Scientist: The target is BaeR, a two-component response regulator from Pseudomonadota: MSTPAFQFEAPKAADILIVEDEPKLAELLQKYLAAAGYTSRHVAHGEDAVPQVQAQKPDLVLLDIMLPGRDGWQICQELRRFSDVPILMLTARAEEEDRLRGLELGADDYISKTPFSPREIVARVKAMLRRSRREQEVSMEGNNDDASSSSPLQIDDARHQASISGAPVSLTPLEFRLLKAFVAAPGQVFSRDQLLNHVHDECRSVTDRAIDTHIKNLRRKLEPFFPGHNAIQAIYGVGYVFELPSTDKQR

The starting minibinder is: MNITEEELKEYIKFVIRVLKLLDDEEKKFFIEDSIEYLEELLETDLSDEMREMIEEFIKFLRS

Structure prediction before any mutation:
Amino acid sequence: MSTPAFQFEAPKAADILIVEDEPKLAELLQKYLAAAGYTSRHVAHGEDAVPQVQAQKPDLVLLDIMLPGRDGWQICQELRRFSDVPILMLTARAEEEDRLRGLELGADDYISKTPFSPREIVARVKAMLRRSRREQEVSMEGNNDDASSSSPLQIDDARHQASISGAPVSLTPLEFRLLKAFVAAPGQVFSRDQLLNHVHDECRSVTDRAIDTHIKNLRRKLEPFFPGHNAIQAIYGVGYVFELPSTDKQR
Amino acid sequence: MNITEEELKEYIKFVIRVLKLLDDEEKKFFIEDSIEYLEELLETDLSDEMREMIEEFIKFLRS
Repeated sequence: MSTPAFQFEAPKAADILIVEDEPKLAELLQKYLAAAGYTSRHVAHGEDAVPQVQAQKPDLVLLDIMLPGRDGWQICQELRRFSDVPILMLTARAEEEDRLRGLELGADDYISKTPFSPREIVARVKAMLRRSRREQEVSMEGNNDDASSSSPLQIDDARHQASISGAPVSLTPLEFRLLKAFVAAPGQVFSRDQLLNHVHDECRSVTDRAIDTHIKNLRRKLEPFFPGHNAIQAIYGVGYVFELPSTDKQR
Repeated sequence: MNITEEELKEYIKFVIRVLKLLDDEEKKFFIEDSIEYLEELLETDLSDEMREMIEEFIKFLRS
């Protein structure tokens, strides 16, 4: 008897079509799906849903029932004439009759937007994609989405120098590489092993215990520039995460 | 159903990644939802280490 995988389930690449007329909700859903490792596309008009499924062949459709023009029930029925794509219906109404109708028209699952639960939506998306066997693939090259953002912390890789608001920060080579790794992926939680891998080529004698010491020293060097803010936070049992305060709160 | 330690770590990483993407008003709602779920987990059968991990993460979210 083979045991189902002991393998840790990493985020799997999948492309998700969001059919939702409210732009703030669509943007929010895209943020949650991106944090879960998925890509997504958004259409605001129900009339565009079927052509988009035909052209892009998404791995899952998030479909709002209450769309202007063409309702989600009709879209679900039309999709089922040619596709087995997983469909998760979103509705502000959770009446039993509406749920049964959606399932009879071929929806795979149904979730209330009232109350809206981002965790529940992502969990259902994961579960539906797992049943459909999603491949893990997408490169994380764009994990750092701060290309247009302004940051007081600047890294000069050619000079191995960091500065904060124009003031140089004196870092050891190891501290510089740690800071560089953190700045390249703000909000990413790095385990000690991941941090060791980022510094491995230059500091082969570094141990797990040494990482904690270097993090402590780096944190101390950053503190004068961000008073009252711990830019490198320990997540107990998991690792370290980096976050700068907003410029409006930096004083 | 009991969450595994690996699943808990992945959930914590997910919450942190979402917080990176949200504005202040969106963060408030998401933090409240996340804490509510974490408190539900504390009522399940957890190892001492997992329980401490959740408790410390709730403190992090409230900070």

How does it sit on the target?

Colleague: It has no reliable placement, so none of its residues can be assigned a partner. All structures and binding effects here come from prediction, not from laboratory measurement.

Scientist: What about F14I in the binder's first helix with E26A in its second?

Colleague: Neither Phe14 nor Glu26 has a defined contact. The mutant ranks worse and remains unplaced. It gives up an aromatic ring and a charge together, so neither loss can be singled out.

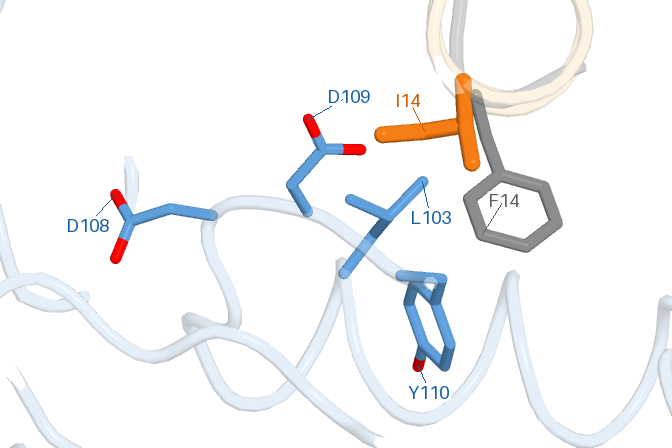
F14I near the target's Leu103 and Tyr110, with the old binder overlaid on the new pose, the old side chain gray, the new one orange and target residues blue. In every panel, a dashed line is a polar contact in that particular model; the discussion ignores those that don't recur across predictions.

Scientist: And Y37R, in the second helix?

Colleague: Tyr37 has no assignable partner. Exchanging its ring for a flexible, positive side chain is predicted to be deleterious. With the pose still uncertain, contacts offer no explanation.

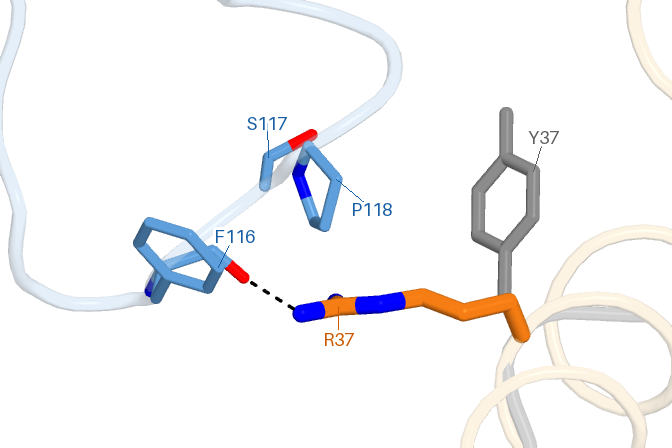
Y37R, overlaid near the target's Phe116, Ser117 and Pro118.

Scientist: Suppose the first helix takes E6R and R17Y.

Colleague: Glu6 and Arg17 likewise lack known contacts. Reversing one charge and making the other residue aromatic underperforms in silico, and no dependable interface appears.

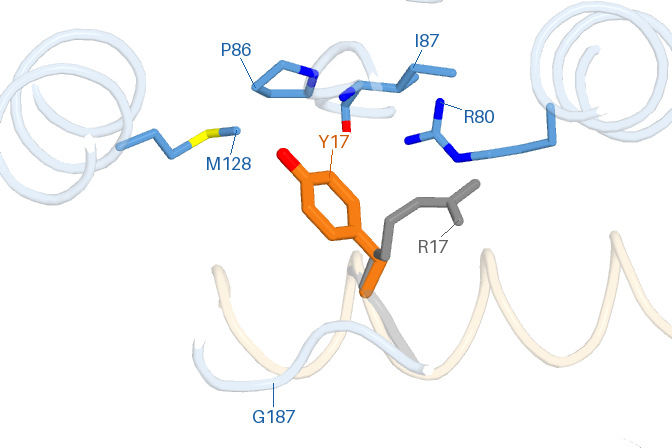
R17Y, overlaid near the target's Arg80, Pro86 and Met128.

Scientist: How does F14E fare with E56H, in the third helix?

Colleague: What Phe14 and Glu56 touch is unknown. This pair comes out behind in the prediction, again unplaced. Both mutants that remove the Phe14 ring rank lower, but each carries a second replacement.

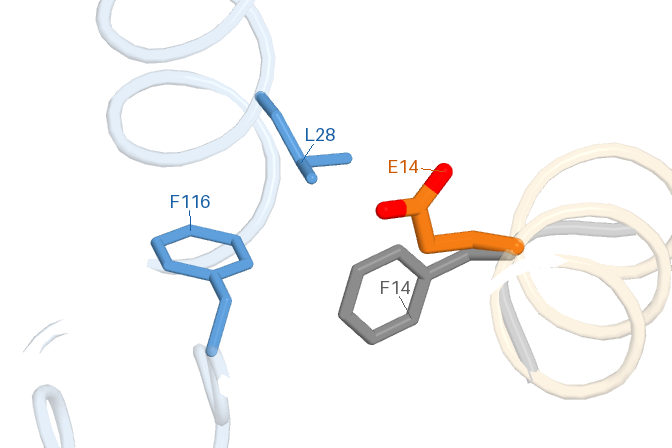
F14E, overlaid near the target's Leu28 and Phe116.

Scientist: What do E10L and K13L do?

Colleague: Glu10 and Lys13, charged neighbors on the first helix, have no established partners. Two leucines there rank worse. The added hydrophobic surface does not settle the binder anywhere.

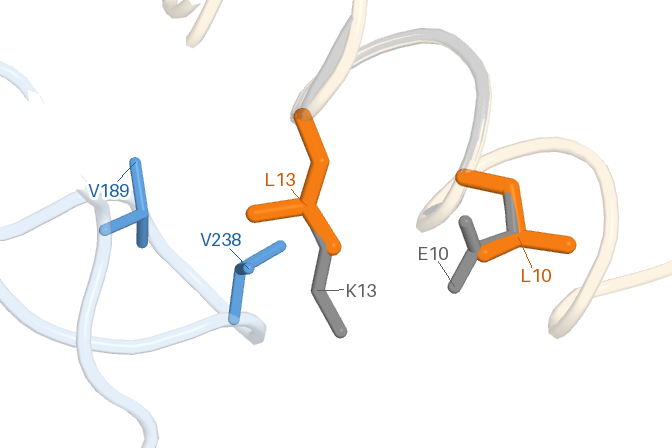
K13L and E10L, overlaid near the target's Val189 and Val238.

Scientist: And E10R together with F60M?

Colleague: Like Glu10, Phe60 in the third helix has no defined contact. The combination is predicted to destabilize the complex. The pose stays unresolved, and the charge reversal cannot be separated from the lost ring.

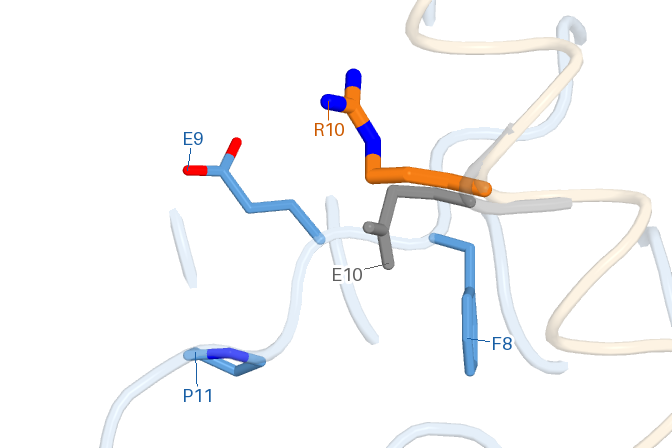
E10R near the target's Phe8, Glu9 and Pro11.

Scientist: What happens with L21Q?

Colleague: Leu21, at the end of the first helix, has no identifiable partner. Polar glutamine underperforms in silico and yields no trustworthy pose.

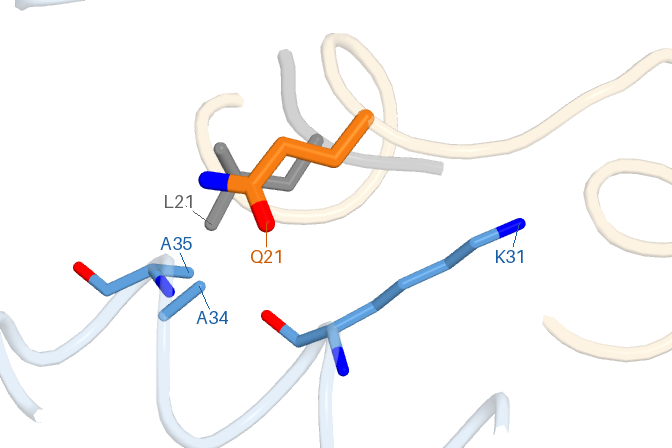
L21Q near the target's Lys31, Ala34 and Ala35.

Scientist: Then L21E, paired with D33E in the second helix?

Colleague: Neither Leu21 nor Asp33 has a known contact. The prediction puts this mutant behind too, still unplaced. Position 21 may prefer a hydrophobic residue, though only the glutamine tests that alone.

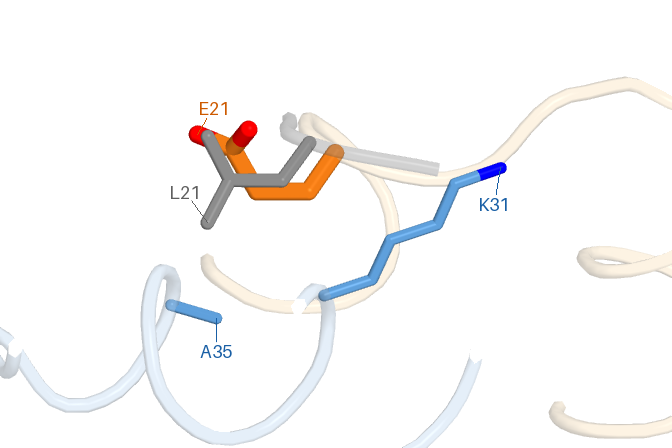
L21E near the target's Lys31 and Ala35.

Scientist: What about E26V by itself?

Colleague: Glu26 has no assigned partner, and valine is predicted to be deleterious. No firm pose emerges. Losing the acid is a possible cause, shared with the earlier alanine mutant.

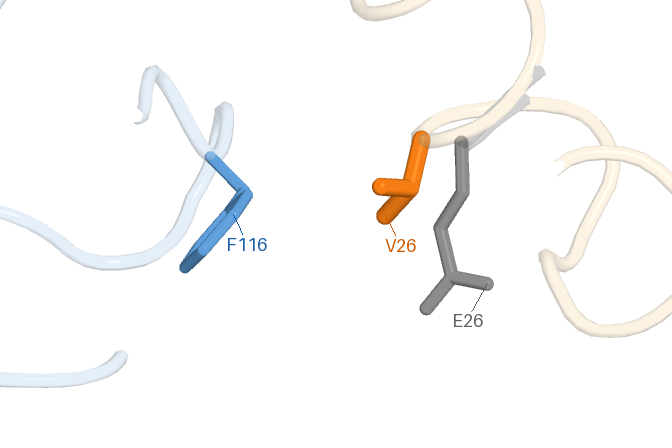
E26V, overlaid near the target's Phe116.

Scientist: And Y37Q?

Colleague: Tyr37's contacts are still undefined. The mutant ranks worse, with no reliable placement. Since arginine also falls short, the ring may matter, either to the binder's fold or to the interface.

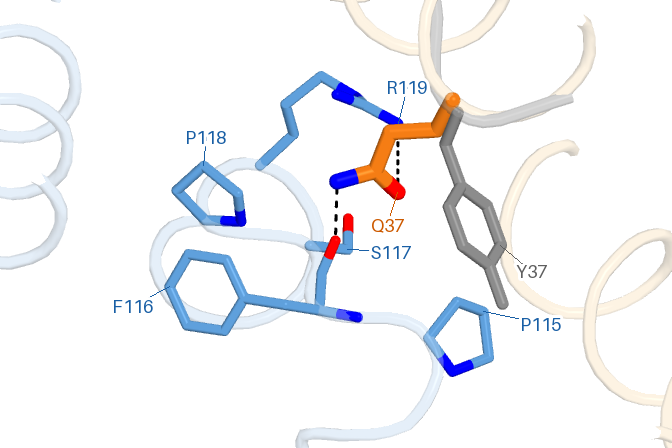
Y37Q, overlaid near the target's Phe116, Pro118 and Arg119.

Scientist: How about K13T with I16T?

Colleague: Lys13 and Ile16, a turn apart on the first helix, have no known partners. The pair comes out ahead in the prediction and becomes the parent sequence. Neither threonine touches the target consistently, so contacts don't explain the gain. Smaller side chains might let the helix approach more closely, but neither replacement can take the credit alone.

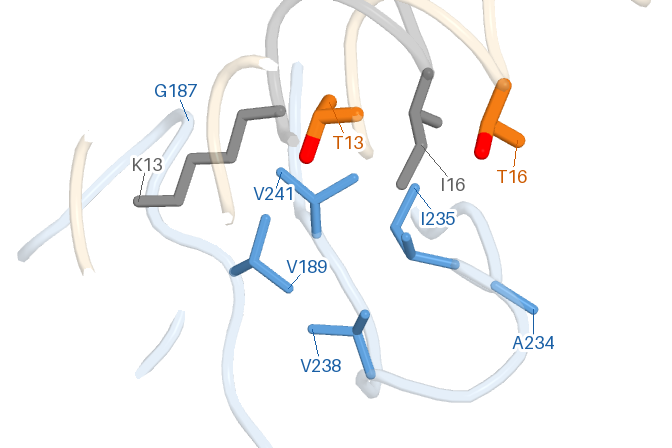
K13T and I16T near the target's Gly187, Val189 and Val238.

Scientist: On that parent sequence, what does E5K do?

Colleague: Glu5, early in the first helix, makes no lasting contact with the target. The reversal is predicted to be neutral and is not kept. Lysine finds no steady partner either, which probably explains why the charge matters little.

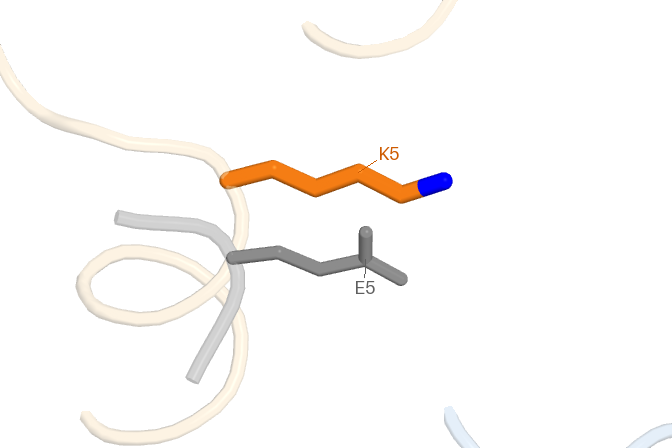
E5K, with no target residue close enough to draw.

Scientist: And K9M, a turn further along?

Colleague: Lys9 also has no persistent contact. Methionine is predicted to stabilize the complex, and it joins the parent sequence. It lies against the target's Val189, Phe190, Ser191 and Gln194, where a flexible, uncharged chain can plausibly bury surface without the cost of stripping water from a charge.

The pose shifts too. The binder's Ile12 now meets the target's Val189, and its Thr13 meets Gln188. Meanwhile its Phe14 loses touch with the target's Ala36, and its Glu5 comes near the like-charged Asp193.

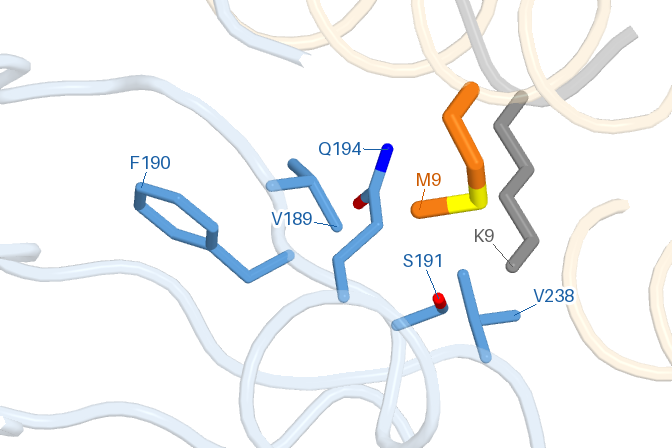
K9M with the target's Val189, Phe190, Ser191 and Gln194.

Scientist: What about V18W?

Colleague: The binder's Val18 rests against Tyr32 and Ala35 on a target helix. Tryptophan ranks far worse, and the binder no longer has a dependable pose. The likely reason is that the helices lie too close here to admit so large a ring. Valine stays.

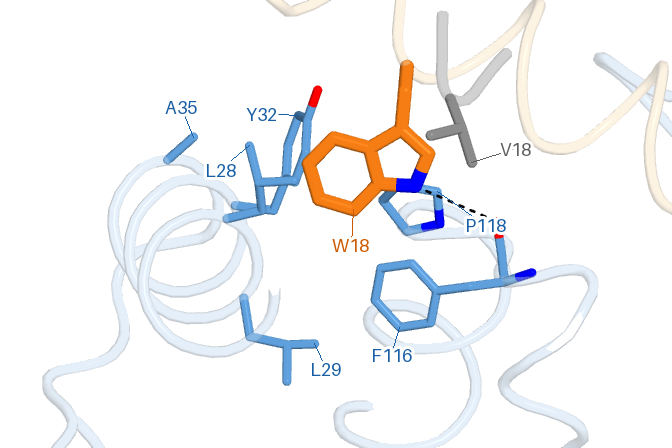
V18W near the target's Leu28, Tyr32, Ala35 and Phe116.

Scientist: And F14W?

Colleague: The binder's Phe14 sits against the target's Tyr32, Ala35, Pro118 and Val122. This mutant outperforms the parent sequence by a wide margin in silico and takes its place. Trp14 keeps those contacts, reaches the target's Ala36 and Arg119, and forms a hydrogen bond to the backbone of Tyr32. The binder's Phe29 also gains contact with the target's Pro118.

The larger indole probably fills this mostly hydrophobic pocket more completely, and its NH supplies a donor that phenylalanine lacks. Position 14 seems to have room that position 18, one turn away, does not.

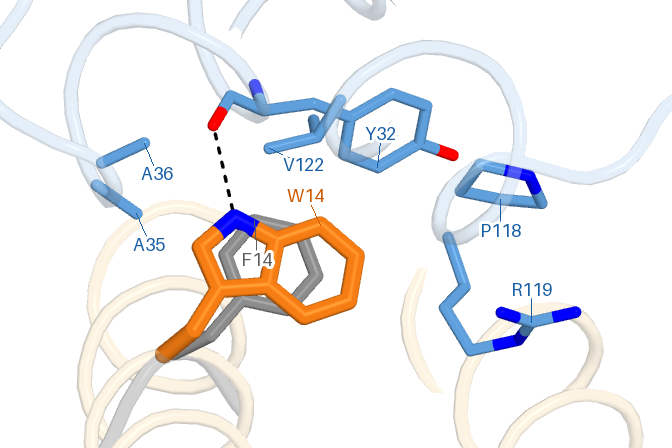
F14W with the target's Tyr32, Ala35, Ala36, Pro118, Arg119 and Val122.

Scientist: What does R17H do?

Colleague: The binder's Arg17 hydrogen-bonds to the backbone of the target's Ala35 and Pro186, and lies against Ala35 and Gly187. Histidine is predicted to be deleterious, so arginine stays. His17 holds on to Ala35 but loses the loop at Pro186 and Gly187, presumably because it is too short to span both sites.

Elsewhere, the binder's Glu10 loses its salt bridge with the target's Lys126. Its new contacts with the target's Phe8, and one between the binder's Met9 and the target's Val238, apparently don't compensate.

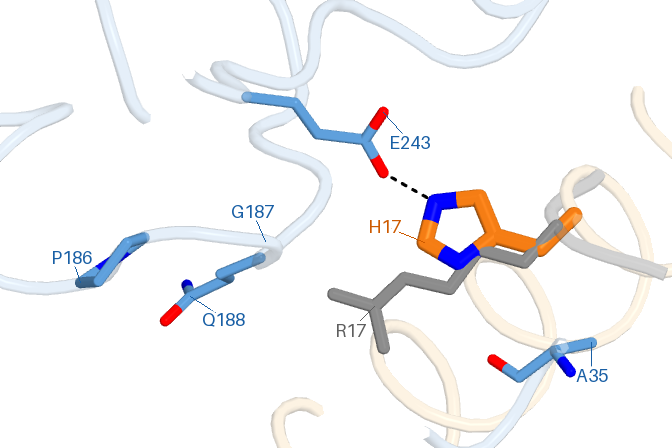
R17H near the target's Ala35, Pro186 and Gly187.

Scientist: And M9E?

Colleague: Met9 covers the target's Val189, Phe190, Ser191 and Gln194. Glutamate comes out behind in the prediction and is dropped. It makes no steady contact, the binder's Ile12 leaves the target's Val189, and its Arg17 lets go of Pro186 and Gly187. Neither lysine nor glutamate engages this patch, which suggests that it favors a nonpolar chain over either charge, and that this contact helps hold the neighboring ones.

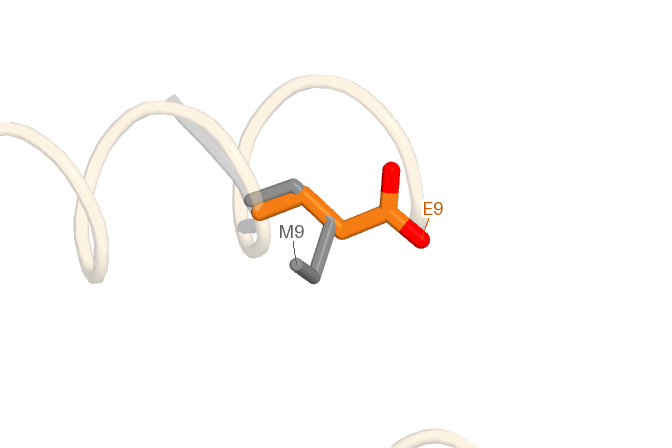
M9E, overlaid on the new pose, with no target residue close enough to draw.

Scientist: Which design is best overall?

Colleague: The one carrying K9M, K13T, F14W and I16T: MNITEEELMEYITWVTRVLKLLDDEEKKFFIEDSIEYLEELLETDLSDEMREMIEEFIKFLRS

It ranks far better than the start and has a confidently predicted interface, though whether it really binds is unknown.

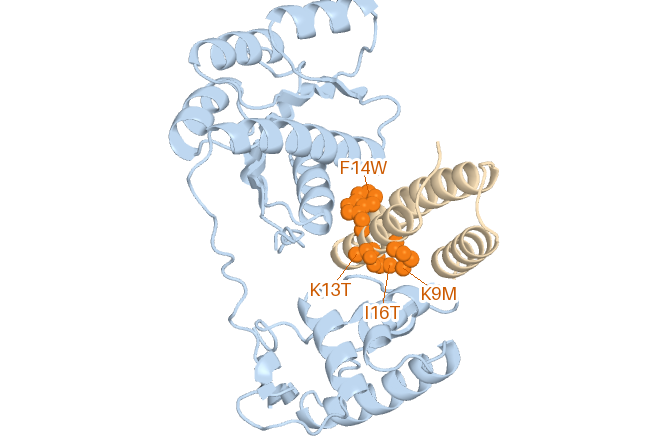
The final complex, with the target pale blue, the binder pale orange and side chains that differ from the start as orange spheres.

Scientist: So what does this target want from a binder?

Colleague: The predictions favor a first helix that links the target's surface around Tyr32 and Pro118 to its loop around Val189. On the binder, that means a large aromatic with a hydrogen-bond donor at 14, a compact hydrophobic residue at 18, a flexible nonpolar chain at 9, and arginine's reach at 17. The threonines at 13 and 16, supported only as a pair, end up against that loop.

Other contacts appear in the final model, with less evidence for their individual worth. The binder's Glu10, Lys20 and Glu26 form salt bridges with the target's Lys126, Glu243 and Lys31, respectively, and its Leu21 also rests on Lys31. Its Phe29 and Phe30 cover the target's Pro118, its Tyr37 meets Arg119, and its third helix lies along Ile235 to Val238.

The predictions argue against great bulk at 18, a charge at 9 and shortening Arg17 to histidine. More tentatively, since those mutants never had a firm pose, they also disfavor giving up Leu21, Glu26 or Tyr37.